# Minibinder substitutions against a Blattabacterium protein

A lone lysine stands among the glutamates and aspartates of the binding site on this target, a putative translation initiation inhibitor from Blattabacterium.

Target sequence: MKPKTFSIKKISSFGPYSTCVLIENFLFISGQIAVDPDTGKLVDETIEMETERVMKNLQIILSEIGIDFQHVIKSSLFVRNMEDLSKINYSYSKFFPREYYPARETIQVSGLPKNANIEISLIAYKKN

Starting minibinder, 83 residues: GVEVRKLFEDNTEGGVMANSFARDVQRAVRRGDPAAIERIKESAMDFFEKMIEQYEGDPETRRQLERARDRIREFVEEVRAAS

Predicted complex (target, then binder):
Amino acid sequence: MKPKTFSIKKISSFGPYSTCVLIENFLFISGQIAVDPDTGKLVDETIEMETERVMKNLQIILSEIGIDFQHVIKSSLFVRNMEDLSKINYSYSKFFPREYYPARETIQVSGLPKNANIEISLIAYKKN
Amino acid sequence: GVEVRKLFEDNTEGGVMANSFARDVQRAVRRGDPAAIERIKESAMDFFEKMIEQYEGDPETRRQLERARDRIREFVEEVRAAS
Repeated sequence: MKPKTFSIKKISSFGPYSTCVLIENFLFISGQIAVDPDTGKLVDETIEMETERVMKNLQIILSEIGIDFQHVIKSSLFVRNMEDLSKINYSYSKFFPREYYPARETIQVSGLPKNANIEISLIAYKKN
Repeated sequence: GVEVRKLFEDNTEGGVMANSFARDVQRAVRRGDPAAIERIKESAMDFFEKMIEQYEGDPETRRQLERARDRIREFVEEVRAAS
């Protein structure tokens, strides 16, 4: 069975990657940074606002493929500074039903595209 | 100008959070955006007040959070005075 790729209208891929790949009911969603799809500019005034923008971009992708954060089974967080973690969790947690969080990893990295301070990728599962 | 890498070296919840807000402020300074500095101050004060409320039954943690809140407020004033 071959993977199926999706184009997301508001969240364009500008490089050699697909925004979303589907195989065997698993959806692999490319990492998102806090670029506002309407202005094209990075939202990084505070880490809370930056994280919220990342989550909203993921929400756009999930909505276009007909699922929501309840379908997410794994989230991978890549952060520039682990000291931001409490503020990141504050914004991140608002998008999930209480006590229904996916598996998660958080890794501090030396750099992200556009000097972002956080990038998040998801794996979701959609039963037919 | 104030050059600060970290406001606290103690790994406390308050200190870690103050350091995070200090980085936000430093980015706004590099952009020359005084309106952003004011918004960051407001966000920091709101965030600290909410956390202080969560630790009403833990006076030592509450005091450390209050010290961290006051230090970030002071840092914002230092930054504004230097501009």

That lysine, K87, lies in the helical part of the site with E48, E83, D84, S86 and Y90, while target loops supply D44, E45, T46 and N81. The binder meets this surface mainly through helices 1 and 2. All structures and effects on binding here are computed, not measured, and may be mistaken. Each trial modifies the best design so far and is compared with it.

## 1. R23A

R23A scores far below the starting design. On binder helix 1, R23 forms salt bridges with target E83 and D84 and hydrogen-bonds to N81. Alanine has neither the reach nor the charge for these contacts, which probably explains why the variant cannot be placed reliably on the target.

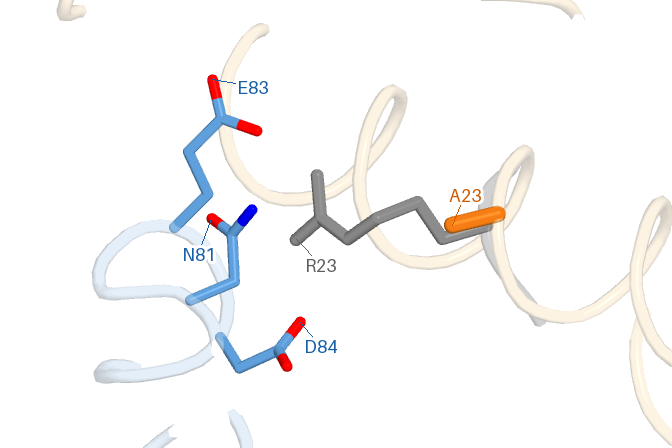
R23A overlaid on the earlier pose, with the old side chain gray, the new one orange, and target N81, E83 and D84 blue. Dashes in these pictures mark polar contacts in a single prediction; the text goes by what most predictions agree on, which may be fewer bonds.

## 2. N19E

N19E is predicted to impair binding severely. The binder's N19, on helix 1, rests against target E83 and hydrogen-bonds to it. Glutamate replaces a hydrogen-bond donor with a negative charge that likely repels E83, and no clear binding mode emerges.

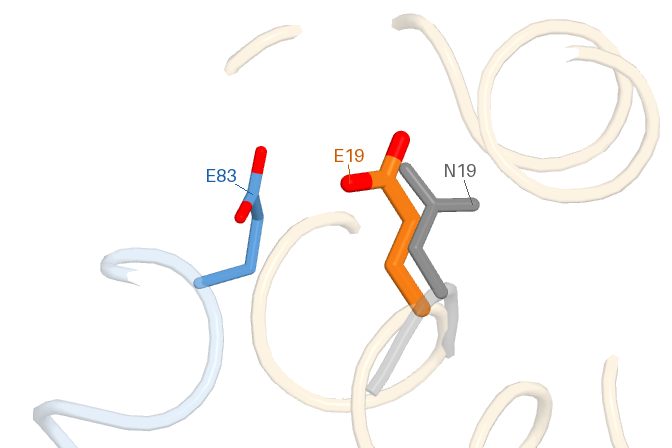
N19E beside target E83.

## 3. R23N

R23N is inferior by the score, and its placement is uncertain. Asparagine can still form hydrogen bonds, but it is short and neutral, so it presumably cannot replace the arginine's salt bridges to target E83 and D84.

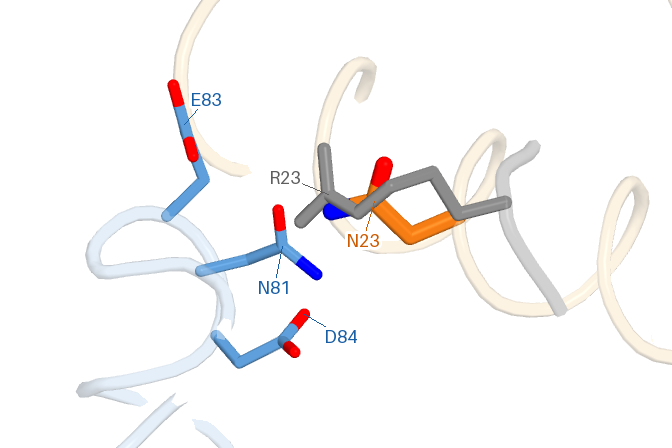
R23N with target N81, E83 and D84.

## 4. S20Y

S20Y scores far below the starting design. The small S20 of binder helix 1 sits against target D84 and K87, hydrogen-bonding to both. With tyrosine the complex is poorly defined, suggesting that there is no room for a ring.

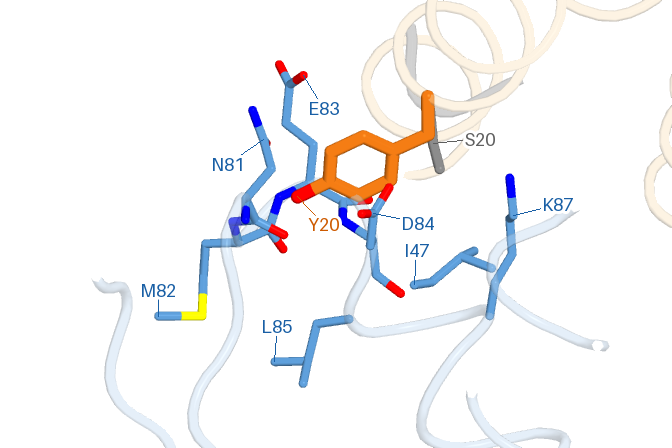
S20Y superimposed on the earlier pose, near target residues including D84 and K87.

## 5. I40K

For I40K, binding is predicted to be greatly impaired. I40, on binder helix 2, only grazes target E45 and T46. Lysine might seem a match for E45, yet it yields no dependable pose. Such faint contacts explain little; the charge may instead disturb hydrophobic packing within the binder.

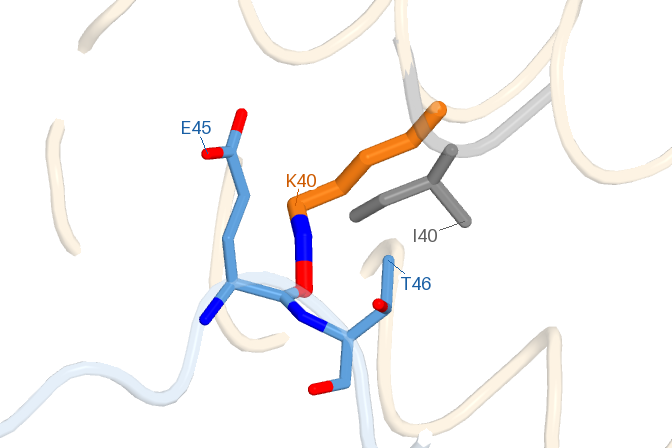
I40K next to target E45 and T46.

## 6. M17D

By the score, M17D is far inferior. The methionine on binder helix 1 lightly brushes target S86 and K87, and the aspartate variant has no settled position. Aspartate is a poor helix former and adds negative charge near an acidic surface, either of which could outweigh attraction to K87.

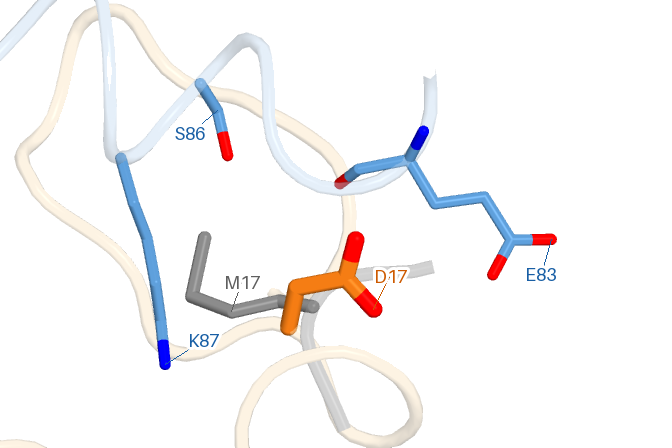
M17D with target E83, S86 and K87.

## 7. S20R+D24Q+I40K

S20R+D24Q+I40K scores far below the starting design, with no trustworthy pose. On binder helix 1, it replaces the serine bonded to target D84 and K87 and neutralizes the aspartate paired with K87. It also repeats I40K, which is damaging alone, so the share of the other two is unclear.

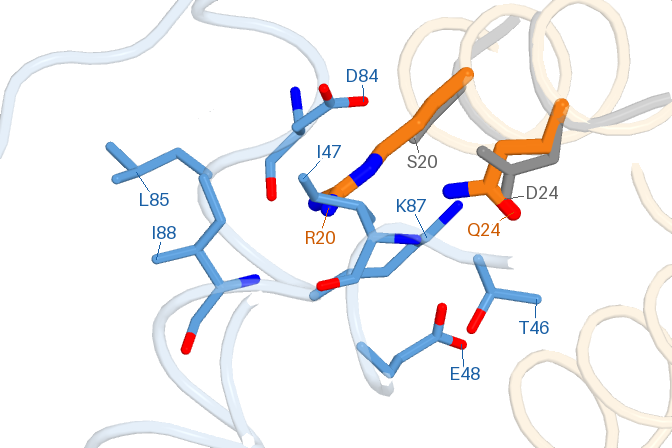
S20R and D24Q laid over the earlier pose, with target residues including T46, E48, D84 and K87.

## 8. K6G

K6G scores about level with the starting design and is not kept. K6, in a binder loop, forms a salt bridge with target E83, whereas glycine makes no lasting contact. The bridge appears dispensable, perhaps because the binder's N19 and R23 already engage E83.

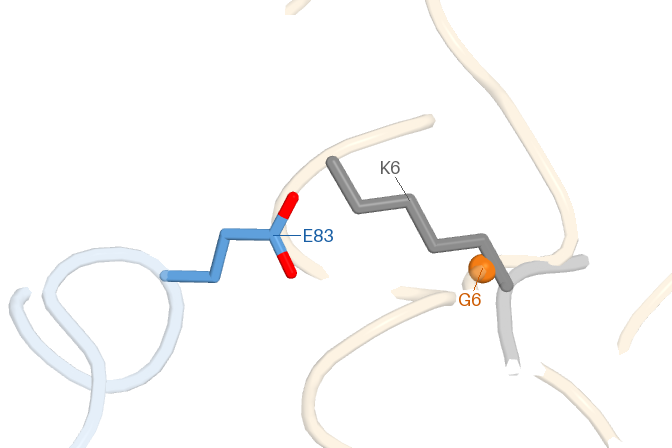
K6G and target E83.

## 9. R23S+D24I+A36E

R23S+D24I+A36E is predicted to impair binding heavily. Binder helix 1 gives up the side chains that form salt bridges with target E83, D84 and K87, while helix 2 gains an acid where A36 touches target E45. The complex becomes uncertain, and any of the three changes could contribute.

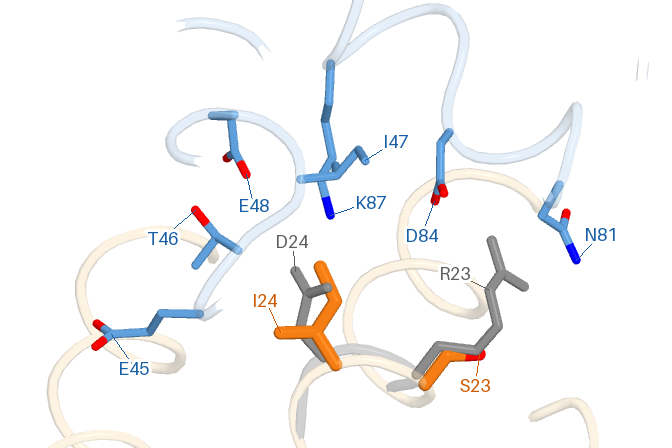
R23S and D24I overlaid on the earlier pose, with target residues including T46, N81, D84 and K87.

## 10. D24T

D24T is far inferior by the score. The binder's D24 lies against target T46 and pairs with K87, though it is also close to the like-charged E48. Threonine would relieve that repulsion, but the variant lacks a reliable pose, suggesting that the salt bridge matters more.

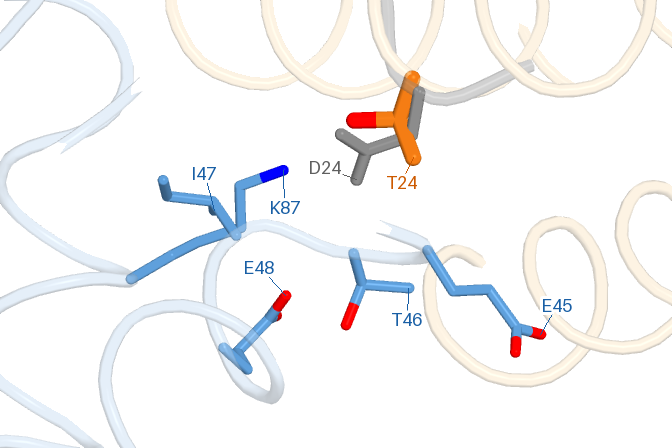
D24T among target E45, T46, I47, E48 and K87.

## 11. F47D

F47D scores below the starting design. From binder helix 2, the ring of F47 leans on target K87 and Y90. Aspartate could in principle pair with the lysine, but no convincing arrangement appears. This spot seems to favor nonpolar contact with the lysine's carbon chain and the tyrosine ring.

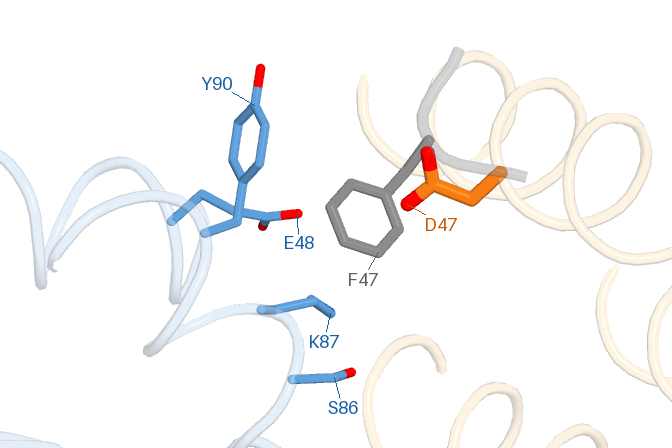
F47D with target E48, S86, K87 and Y90.

## 12. I40V

I40V scores above the starting design and becomes the best design so far. Like isoleucine, valine on binder helix 2 only skims target E45 and T46, so the contacts do not explain the gain. Unlike lysine, it keeps the position hydrophobic.

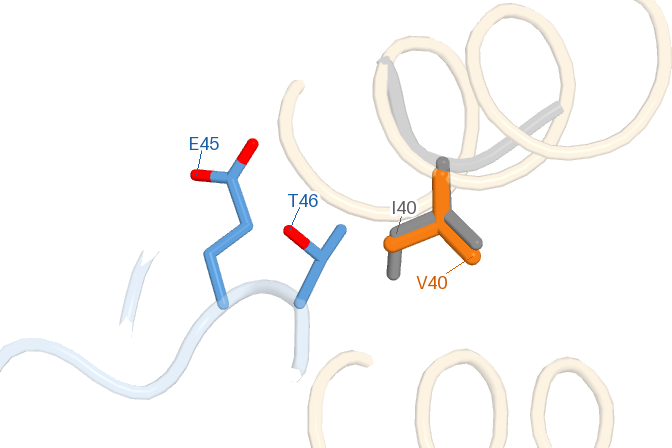
I40V next to target E45 and T46.

## 13. R31N

R31N is inferior by the score to the I40V design. R31, on binder helix 1, makes a salt bridge with D44 in a target loop. With the shorter, neutral asparagine the binder's placement is doubtful, plausibly because this edge of the interface loses a tether.

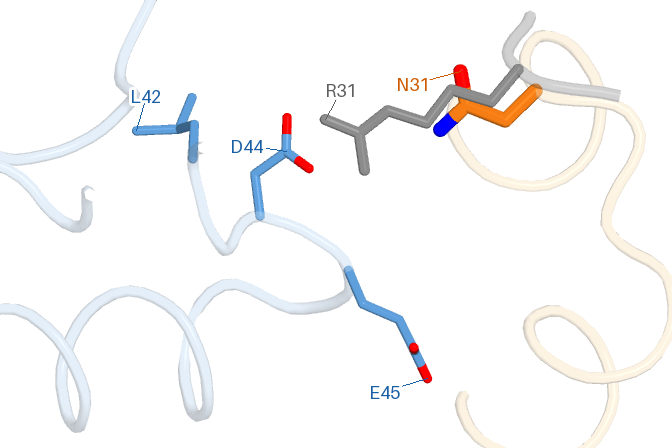
R31N with target L42, D44 and E45.

## 14. S20R

S20R is predicted to impair binding sharply. The binder's serine hydrogen-bonds to target D84 and K87, while arginine gives no well-defined complex. As with tyrosine, bulk is the likely problem, and repulsion from K87 may add to it.

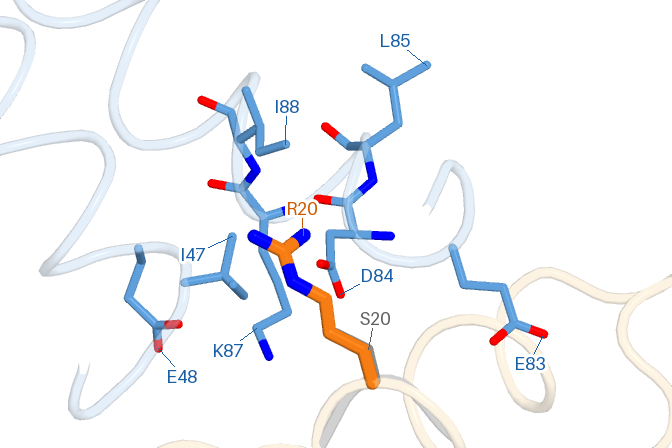
S20R superimposed on the earlier pose, amid target residues including E48, D84 and K87.

## 15. F21Y+V40I+K50D

F21Y+V40I+K50D scores far above the I40V design, and all three substitutions are carried forward. On binder helix 1, Y21 keeps the phenylalanine's contact with target K87 and also reaches E48, touching it and forming a hydrogen bond. E48 in turn loses its hydrogen bond with binder S43 and its contact with binder F47.

On helix 2, position 40 returns to isoleucine, which now sits against target E45. K50 only grazes target Y90, and D50 has no persistent partner. The new tyrosine hydroxyl is an attractive explanation for the gain, but no variant isolates it.

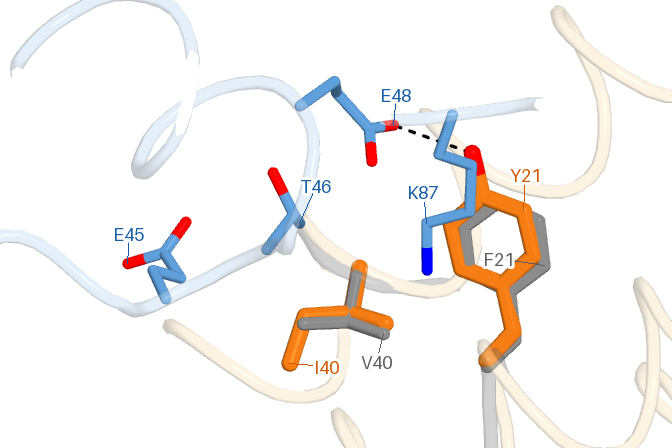
F21Y and V40I with target E45, T46, E48 and K87.

## 16. R23M

R23M scores far below the new best design so far. Methionine retains much of the arginine's length but cannot reproduce its salt bridges to target E83 and D84 or its hydrogen bond to N81, and the pose is unresolved. Together with alanine and asparagine, this points to a need for the charged tip.

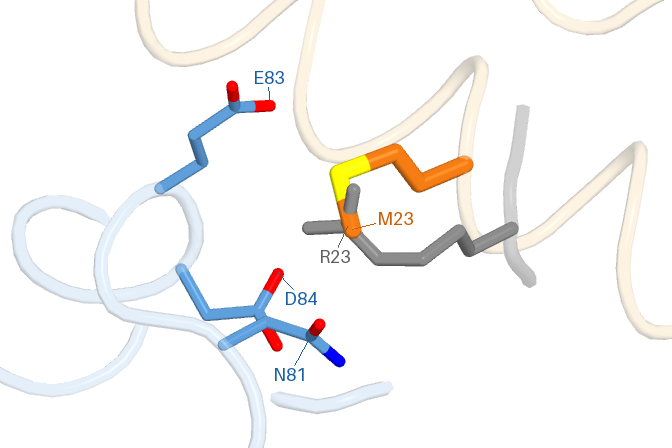
R23M with target N81, E83 and D84.

## 17. F47Y

By the score, F47Y is far inferior. Where the binder's phenylalanine lies against target K87 and Y90, tyrosine holds no stable contact. Binder Y21 also loses its hydrogen bond and packing with E48, and R23 its hydrogen bond to N81.

Binder D24 gains a hydrogen bond to the backbone of target I47, and I40 gains contact with T46, but these apparently do not compensate. The added hydroxyl may shift how the whole binder sits.

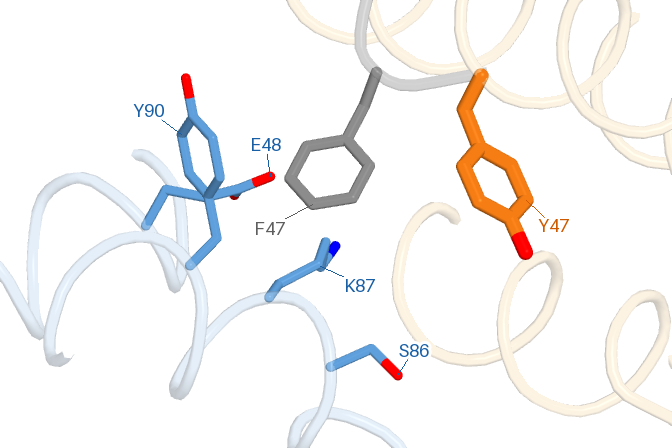
F47Y with target E48, S86, K87 and Y90.

## 18. R27I

R27I is predicted to impair binding greatly. R27, on binder helix 1, holds target D44 through both a salt bridge and a hydrogen bond to its backbone. The isoleucine side chain can make neither, a likely reason that the variant has no assured placement.

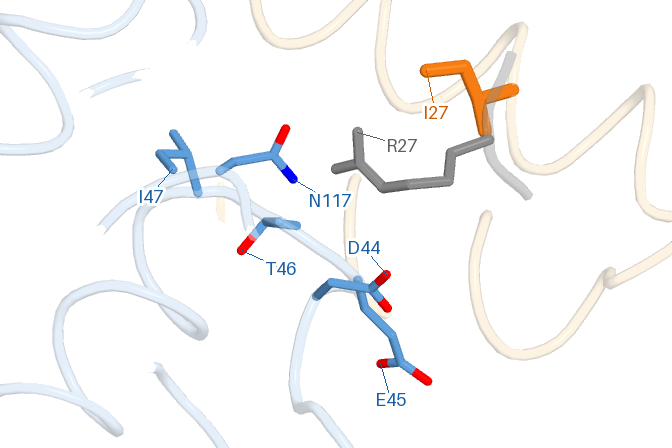
R27I with target D44, E45, T46, I47 and N117.

## 19. V16N

V16N is superior by the score and is kept. On binder helix 1, asparagine rests against target E83 as valine does. Elsewhere, binder E13 gains a hydrogen bond to target S86, and S20 gains packing against D84. The benefit may therefore come indirectly, from a small adjustment of the helix.

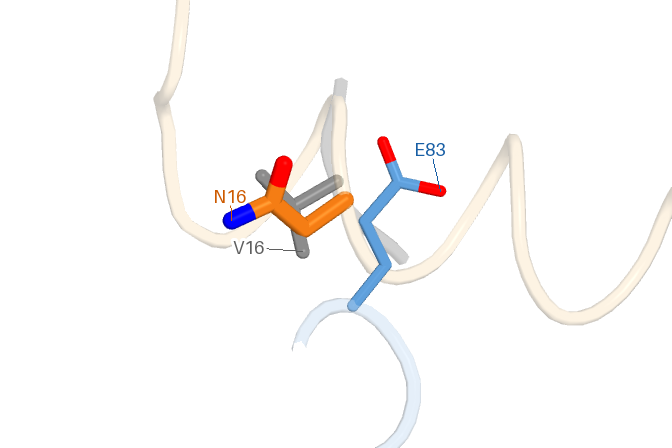
V16N beside target E83.

## The resulting design

The best design overall comes from trial 19: GVEVRKLFEDNTEGGNMANSYARDVQRAVRRGDPAAIERIKESAMDFFEDMIEQYEGDPETRRQLERARDRIREFVEEVRAAS

It differs from the start by V16N+F21Y+K50D, since position 40 is back to isoleucine. It scores far above the starting design, and its interface is predicted with confidence.

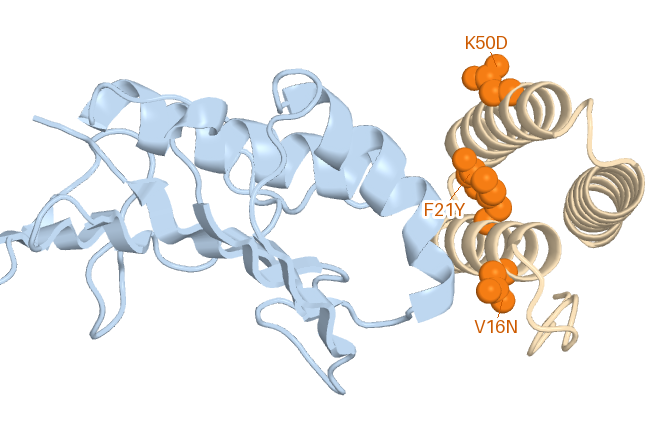
The final complex, with the target pale blue, the binder pale orange and side chains that differ from the start as orange spheres.

## What the target wants from a binder

The predictions favor arginines along binder helix 1 facing the target's acids: R23 for E83 and D84, and R27 and R31 for D44. On helix 2, R39 pairs with target E45, though no trial tests it. Neutral amides at binder positions 16 and 19 suit E83, while the salt bridge from binder K6 appears optional.

Around target K87, the favored binder residues are a small hydrogen-bonding serine at 20, an aspartate at 24, and aromatic rings at 21 and 47. Position 47 prefers phenylalanine to either aspartate or tyrosine. Tyrosine at 21 also reaches target E48, though its support comes only from a combined trial. Position 40 suits a branched hydrophobic side chain.

The predictions argue against acids at binder positions 17 and 19, bulk at 20, lysine at 40, polar groups at 47, and loss of the charge at 23, 24, 27 or 31.